# Side-chain swaps in a minibinder against a Bacteroidaceae mobilization protein

The target, a mobilization protein from Bacteroidaceae: MDANNKNVIFALSLRQEISMSNDKELKARIKELEEDLQFYLRRHHQLSSRSRNMKAVVEAEIKRLEEEIKSLGGKLY

The starting design, a 73-residue minibinder: MSNREKRMILKLRLGESTDKAKRLEKKEREVPAANPGATKKLAAIEAQIEATFDIFGSFVEAIAATPKNDEDA

Predicted structure:
């Protein structure tokens, strides 16, 4: 792993710390993820029809987003 | 640069392409449907979205084509 990968990990860690500071920030993060999820659902056919690799990537992203939204939603109560 | 690092960079580029497509969708939603020329403007935006999906697809295929070891033959 080189400097570019370390920058991504650092940025993700910093964002996690900020998003866990209060419920308002958790709700904002969930809204961002829901907007990304709706993008992939709207464009699923256009993206997935391009290739098998594209279908696999898009479906994996949908699953990842659904799981993250569920996880963060469990933290709100 | 290792193949693992190349894969990580390609995944970052993938995210940039989806972000661009989402910005284009926002511009699309901002086009007033009643305006003359709205159909032409929406078609131009959709063409840009398709071009972004072509770029997205090229990153996906490049990731799929990247071996874990460059010397596999």
């Amino acid at each position: 792993m080189d400097a570019n990968n370390k920058n991504v990990i650092f940025a993700l860690s910093l964002r996690q710390e900020i998003s866990m500071s209060n419920d308002k920030e958790l709700k904002a993060r969930i809204k961002e993820l829901e907007e990304d999820l709706q993008f992939y659902l709207r464009r699923h056919h256009q993206l997935s029809s391009r290739s098998r690799n594209m279908k696999a990537v898009v479906e994996a992203e949908i699953k990842r987003l659904e799981e993250e939204i569920k996880s963060l939603g469990g933290k709100l109560y | 640069m290792s193949n693992r690092e190349k894969r990580m960079i390609l995944k970052l580029r993938l995210g940039e392409s989806t972000d661009k497509a989402k910005r284009l969708e926002k511009k699309e939603r901002e086009v007033p449907a009643a305006n003359p020329g709205a159909t032409k403007k929406l078609a131009a935006i959709e063409a840009q979205i398709e071009a972004t999906f072509d770029i997205f697809g090229s990153f996906v295929e490049a990731i799929a084509a990247t071996p874990k070891n460059d010397e596999d033959a």

The site is a largely helical stretch of the target from Asp36 to Val57. It mixes hydrophobic side chains (Phe39, Tyr40, Leu47, Met54, Val57) with positively charged ones (Arg42, Arg43, Arg50). The binder's first helix lies against the target from Asp36 to Arg43, while its second extends from target Phe39 to Val57.

All structures and binding effects here are computed, not measured. Each mutant is made from the incumbent, the best design so far, and compared with it. Swapped residues always belong to the binder.

## 1. Lys22 to Tyr

Swapping Lys22 to Tyr sharply lowers predicted affinity. Lys22, in the first helix, forms a salt bridge with target Asp36 and rests against target Phe39. Tyrosine is bulkier and lacks the charge, which may explain the loss, although the mutant has no reliable modelled placement to inspect.

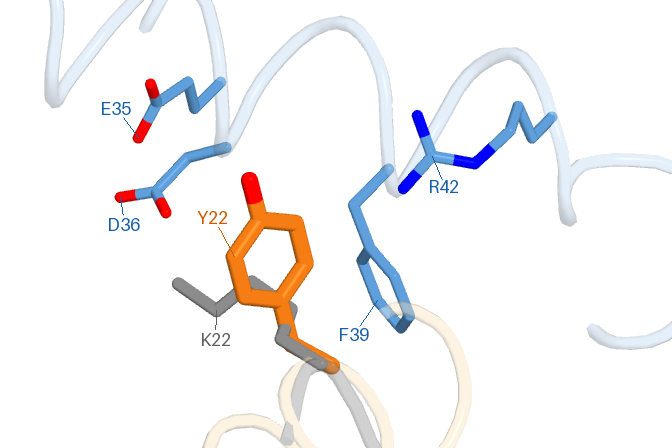
Lys22 to Tyr, overlaid on the earlier pose near target Asp36 and Phe39, with the old side chain gray, the new one orange and target residues blue. Each close-up shows one of several predicted models, with close polar atoms joined by dashes; the text follows the consensus of the predictions, so the two can differ.

## 2. Ala64 to Ser

The Ala64 to Ser mutant is expected to bind on par with the incumbent. Ala64, in the second helix, only grazes target Asn53, and serine's hydroxyl adds a hydrogen bond to it. A bond at the rim may gain little over one to water. Alanine stays.

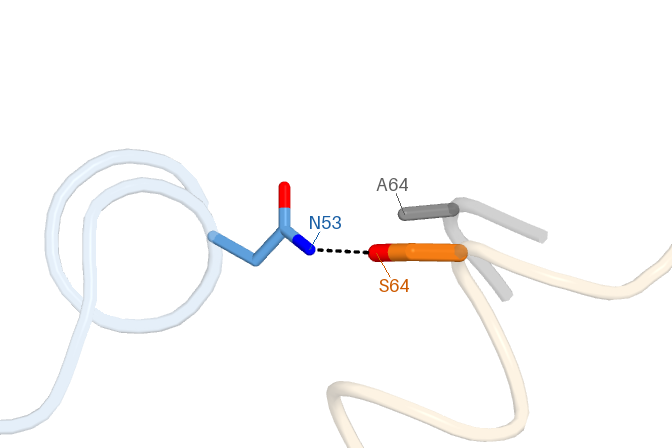
Ala64 to Ser beside target Asn53.

## 3. Phe53 to Tyr

For Phe53 to Tyr, the computed verdict is much weaker binding. From the second helix, Phe53 nestles among target Phe39, Arg43, Gln46, Leu47 and Arg50. Tyrosine gains a hydrogen bond to target Arg43 but loses the Arg50 contact, and binder Glu50 loses its hydrogen bond to target Gln46. The pocket seems to accommodate the hydroxyl poorly.

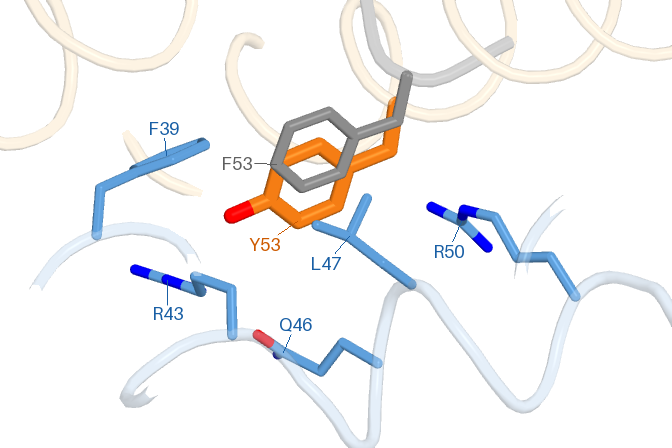
Phe53 to Tyr among target Phe39, Arg43, Gln46, Leu47 and Arg50.

## 4. Leu14 to Gly, Glu46 to Asp and Glu50 to Lys

With Leu14 to Gly, Glu46 to Asp and Glu50 to Lys in place, predicted binding is far weaker, and no dependable complex emerges. In the incumbent, Glu46 pairs with target Arg43, Glu50 engages target Gln46 and Arg50, and Leu14 makes no lasting target contact. Lysine could repel Arg50, aspartate could fall short of Arg43, and glycine could loosen the first helix, but these effects cannot be separated.

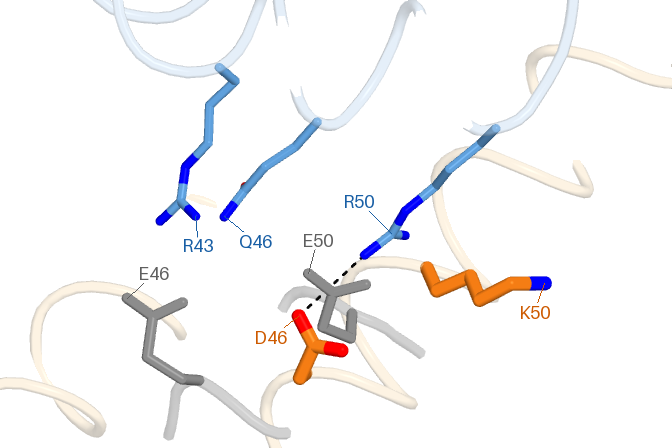
Glu50 to Lys and Glu46 to Asp near target Arg43, Gln46 and Arg50.

## 5. Glu5 to Leu, Lys22 to Tyr and Glu61 to Thr

Were the binder to take on Glu5 to Leu, Lys22 to Tyr and Glu61 to Thr, the predicted result would be a large loss of binding. The mutant's position on the target is uncertain. Tyr22 is already highly unfavorable alone and could suffice. Replacing Glu61 also risks its hydrogen bonds to target Ser51 and Asn53, whereas Glu5 has no regular partner on the target.

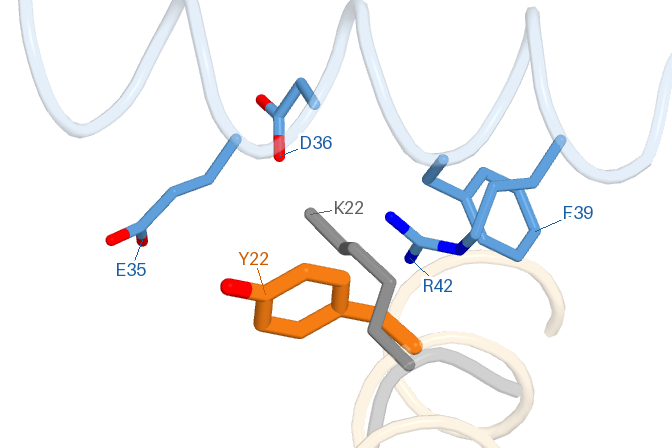
Lys22 to Tyr, overlaid on the earlier pose, with target Glu35, Asp36, Phe39 and Arg42.

## 6. Ile49 to Phe

The Ile49 to Phe mutant's modelled engagement with the target fades markedly. Ile49, in the second helix, leans on target Arg43, which is also surrounded by binder Glu25, Glu28, Glu46 and Phe53. A larger, rigid ring may crowd this cluster, though no trustworthy bound structure is available to confirm it.

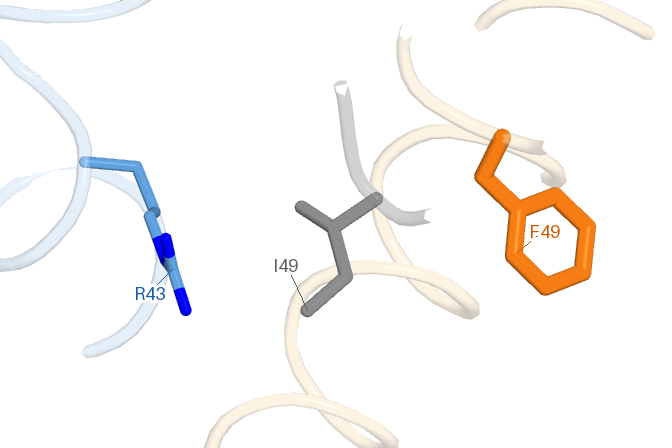
Ile49 to Phe, overlaid on the earlier pose, beside target Arg43.

## 7. Phe53 to His

Swapping Phe53 to His greatly lowers predicted affinity and leaves the binding mode unresolved. Histidine is smaller and more polar, so it probably fills the space between target Phe39, Leu47 and the arginine stems less well. Together with the tyrosine result, this suggests a preference for a fully nonpolar ring.

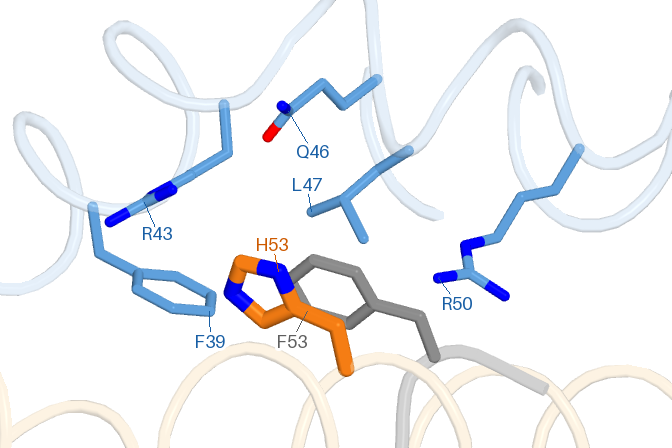
Phe53 to His with target Phe39, Arg43, Gln46, Leu47 and Arg50.

## 8. Glu5 to Ser

The Glu5 to Ser mutant is expected to match the incumbent's binding. Neither side chain, early in the first helix, keeps contact with the target, so the lost charge appears unimportant. The swap is not carried forward.

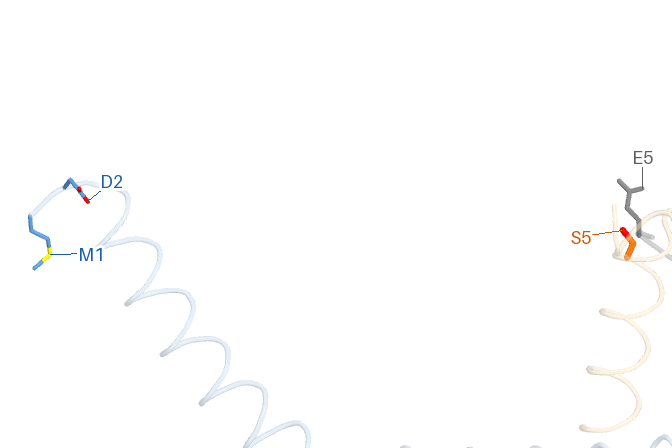
Glu5 to Ser with target Met1 and Asp2.

## 9. Ile9 to Glu

For Ile9 to Glu, the computed verdict is steady binding. Position 9, in the first helix, lies outside the interface with either residue. Elsewhere, binder Glu25 stops packing against target Arg43, at no evident cost. Isoleucine stays.

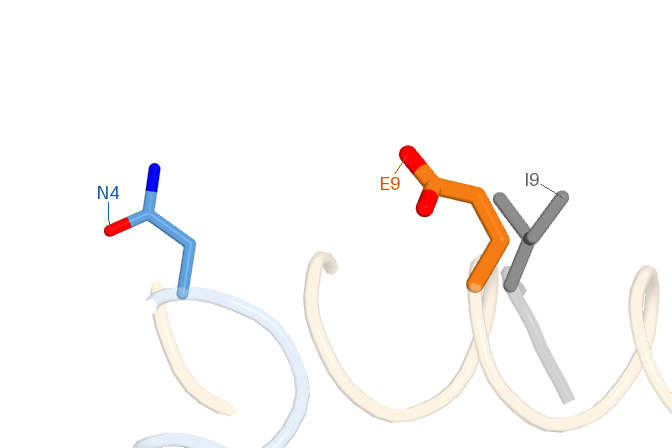
Ile9 to Glu with target Asn4.

## 10. Glu28 to Lys

With Glu28 to Lys in place, predicted binding is about the same. This first-helix swap replaces a salt bridge to target Arg43 with a nearby like charge, normally a penalty. A new hydrogen bond from binder Glu46 to target Gln46 may compensate, or the original bridge may contribute little. The starting design remains the incumbent.

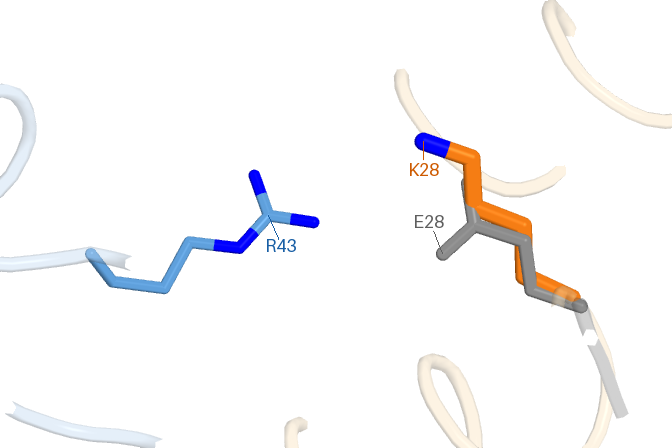
Glu28 to Lys beside target Arg43, with the old binder overlaid on the new pose.

## 11. Thr18 to Leu

Were the binder to take on Thr18 to Leu, the predicted result would be improved binding. Both residues sit in the first helix against target Phe39 and Tyr40. As the partners are unchanged, the gain may come from leucine offering those rings a more hydrophobic surface. This mutant becomes the incumbent.

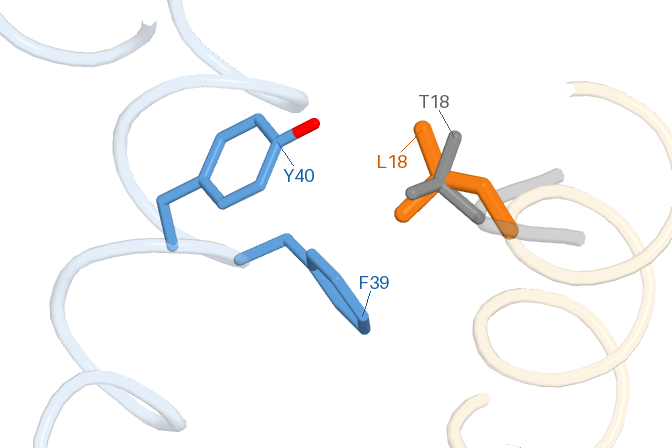
Thr18 to Leu beside target Phe39 and Tyr40.

## 12. Lys22 to Glu

The Lys22 to Glu mutant's modelled engagement falls steeply, with no convincing bound arrangement. Glutamate would put a negative charge opposite target Asp36, lysine's salt-bridge partner. Both replacements tried here remove the positive charge, which points to that pairing as important.

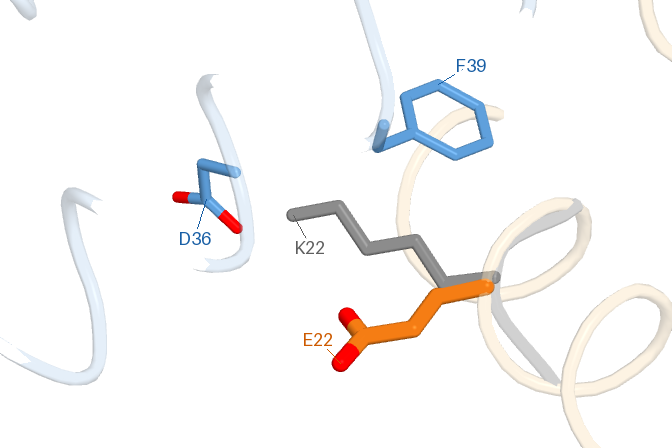
Lys22 to Glu, overlaid on the earlier pose, near target Asp36 and Phe39.

## 13. Glu25 to Asp

Swapping Glu25 to Asp raises predicted affinity. The shorter acid, in the first helix, keeps the salt bridges to target Arg42 and Arg43 and the contact with target Phe39, but no longer packs against Arg43. Binder Arg29 now rests on target Arg42, and binder Glu46 hydrogen-bonds to target Gln46. Delivering the same charge with less bulk may let these neighbors settle closer. The new incumbent carries Leu18 and Asp25.

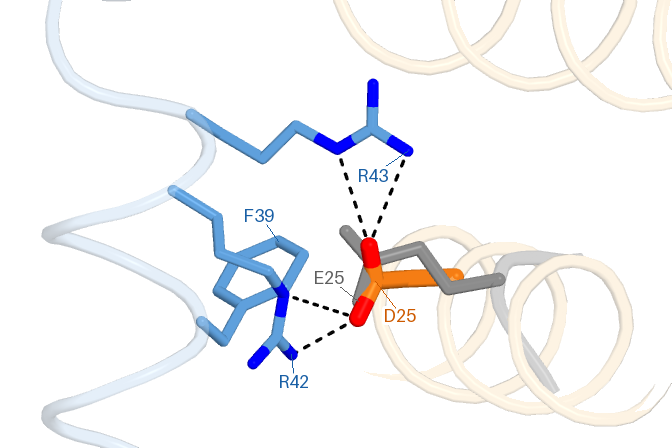
Glu25 to Asp with target Phe39, Arg42 and Arg43.

## 14. Gly57 to Asn

The Gly57 to Asn mutant is expected to bind about as well as the incumbent. Gly57, in the second helix, merely brushes target Met54. Asparagine lies against target Arg50 and Met54 and hydrogen-bonds to target Ser51. These added contacts do not explain the flat result, and glycine stays.

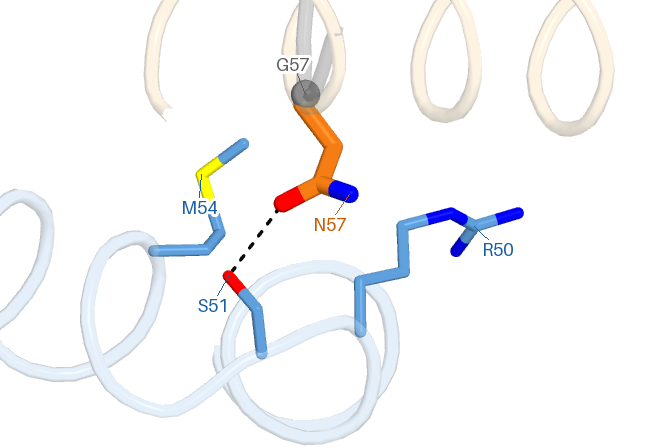
Gly57 to Asn near target Arg50, Ser51 and Met54.

## 15. Leu18 to Thr, Pro32 to Lys and Phe56 to Met

For Leu18 to Thr, Pro32 to Lys and Phe56 to Met together, the computed verdict is improved binding. The restored Thr18 only skims target Tyr40, where leucine met both Phe39 and Tyr40. In the second helix, Met56 keeps phenylalanine's contact with target Leu47 but loses target Met54. Position 32 has no stable target contact before or after. Elsewhere, binder Lys22 gains packing against target Asp36, and binder Val60 against target Val57.

Flexible methionine may let the helices seat better, and removing proline may steady the first helix, but no single swap can be credited. All three pass into the new incumbent.

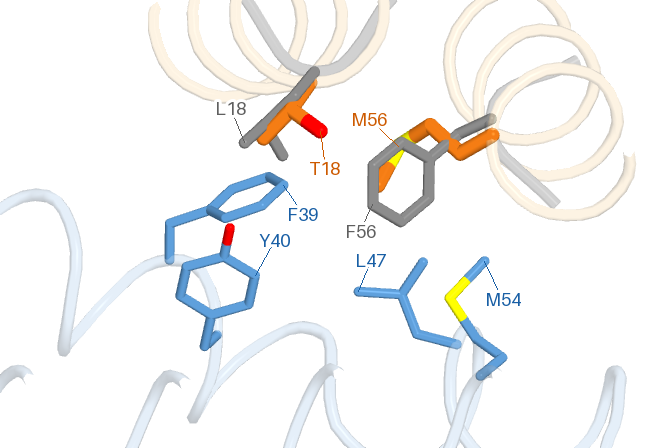
Phe56 to Met and Leu18 to Thr with target Phe39, Tyr40, Leu47 and Met54.

## 16. Thr18 to Phe

With Thr18 to Phe in place, predicted binding is weaker. The ring reaches target Tyr40 and Val57, but packing is lost between binder Lys22 and target Asp36, and between binder Met56 and target Leu47. Leucine is favorable here in an earlier background, so the difficulty may be the ring's size or shape rather than its hydrophobicity. Threonine stays.

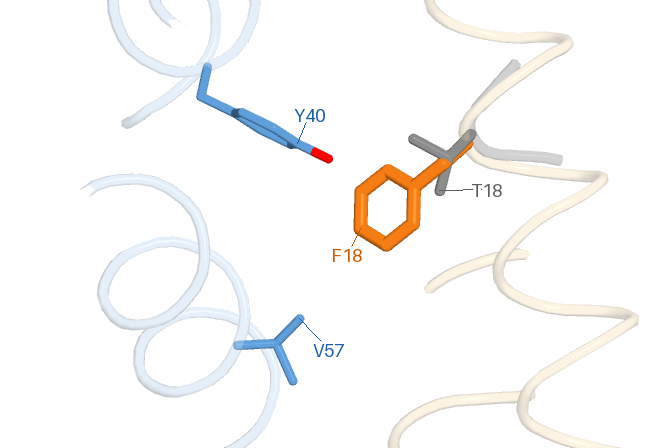
Thr18 to Phe near target Tyr40 and Val57.

## 17. Gly15 to Lys, Ala38 to Ser and Glu50 to Asp

Were the binder to take on Gly15 to Lys, Ala38 to Ser and Glu50 to Asp, essentially no change in binding would be expected. Positions 15, in the first helix, and 38, in a loop, remain outside the interface. Asp50 loses the hydrogen bond to target Gln46 but keeps the salt bridge and backbone hydrogen bond to target Arg50, suggesting that charge matters more than reach. None of the swaps is kept.

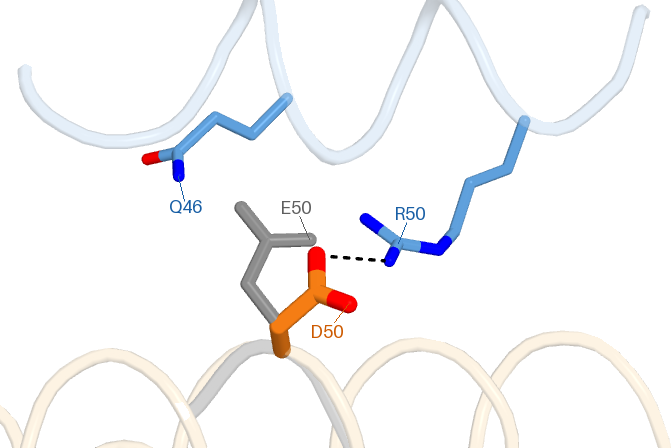
Glu50 to Asp beside target Gln46 and Arg50.

## 18. Gly57 to Tyr

The Gly57 to Tyr mutant's modelled engagement remains steady. In place of glycine's faint contact with target Met54, tyrosine lies against target Arg50 and Ser51, while binder Met56 picks up target Met54. There appears to be room for a ring but no reward, so the incumbent stands.

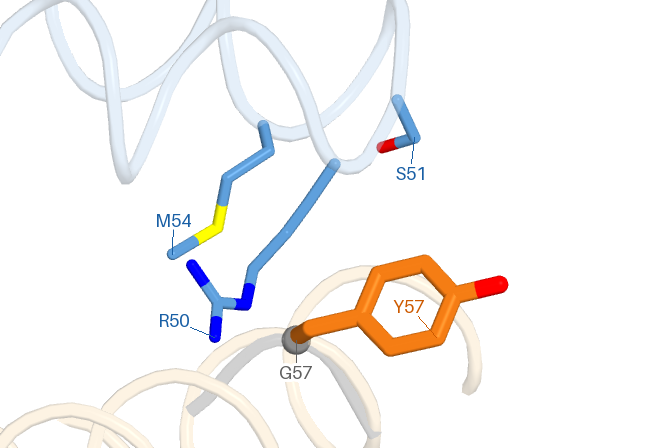
Gly57 to Tyr near target Arg50, Ser51 and Met54.

## 19. Glu5 to Lys, Ser17 to Ala and Gly57 to Asp

Introducing Glu5 to Lys, Ser17 to Ala and Gly57 to Asp keeps predicted affinity about level. Neither first-helix position engages the target consistently, before or after. Asp57 touches target Arg50, without a salt bridge, and hydrogen-bonds to target Ser51. Added contacts at position 57 again bring no evident benefit, and the swaps are dropped.

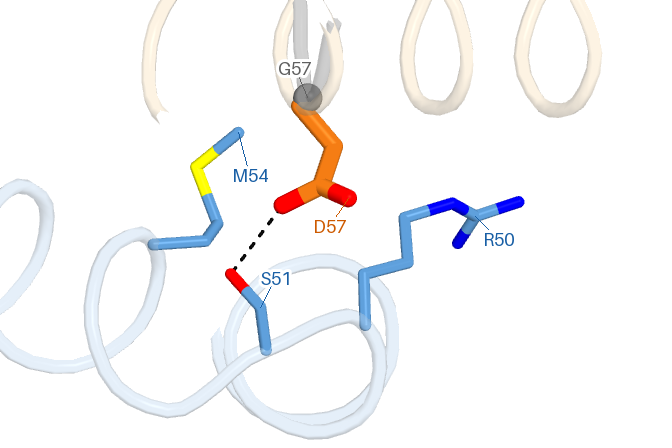
Gly57 to Asp near target Arg50, Ser51 and Met54.

## The final design

Mutant 15 is the best of the series and is predicted to bind far better than the start. It differs from the start by Glu25 to Asp, Pro32 to Lys and Phe56 to Met.

Its sequence: MSNREKRMILKLRLGESTDKAKRLDKKEREVKAANPGATKKLAAIEAQIEATFDIMGSFVEAIAATPKNDEDA

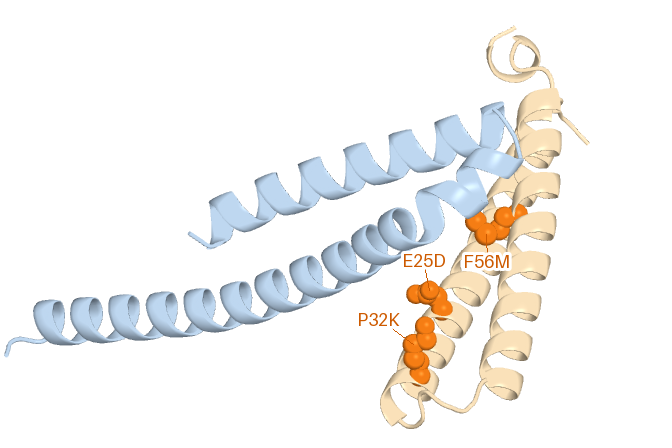
The whole final complex, with the target pale blue, the binder pale orange and side chains that differ from the start as orange spheres.

## What this target wants from a binder

The predictions favor a closely fitted nonpolar center. Binder Phe53 occupies the pocket formed by target Phe39, Arg43, Gln46, Leu47 and Arg50, with binder Ile49 alongside. Binder Ala21, Met56 and Val60 extend the hydrophobic contact over target Phe39, Leu47, Met54 and Val57, although Ala21 and Val60 are never varied.

Around that center, the predictions favor complementary charges: lysine at binder position 22 for target Asp36, the shorter acid at 25 for target Arg42 and Arg43, and probably either acid at 50 for target Arg50. Binder Glu46 and Asp54 also pair with target arginines, and binder Glu61 hydrogen-bonds to target Ser51 and Asn53, but their individual contributions are untested.

The predictions disfavor removing the positive charge at binder position 22, polar rings at 53, and phenylalanine at 49 or 18, where threonine and leucine are accommodated. Binder positions 5, 9, 28, 57 and 64 tolerate the swaps tried without benefit, so adding contacts at the rim appears less useful than preserving the fit at the center.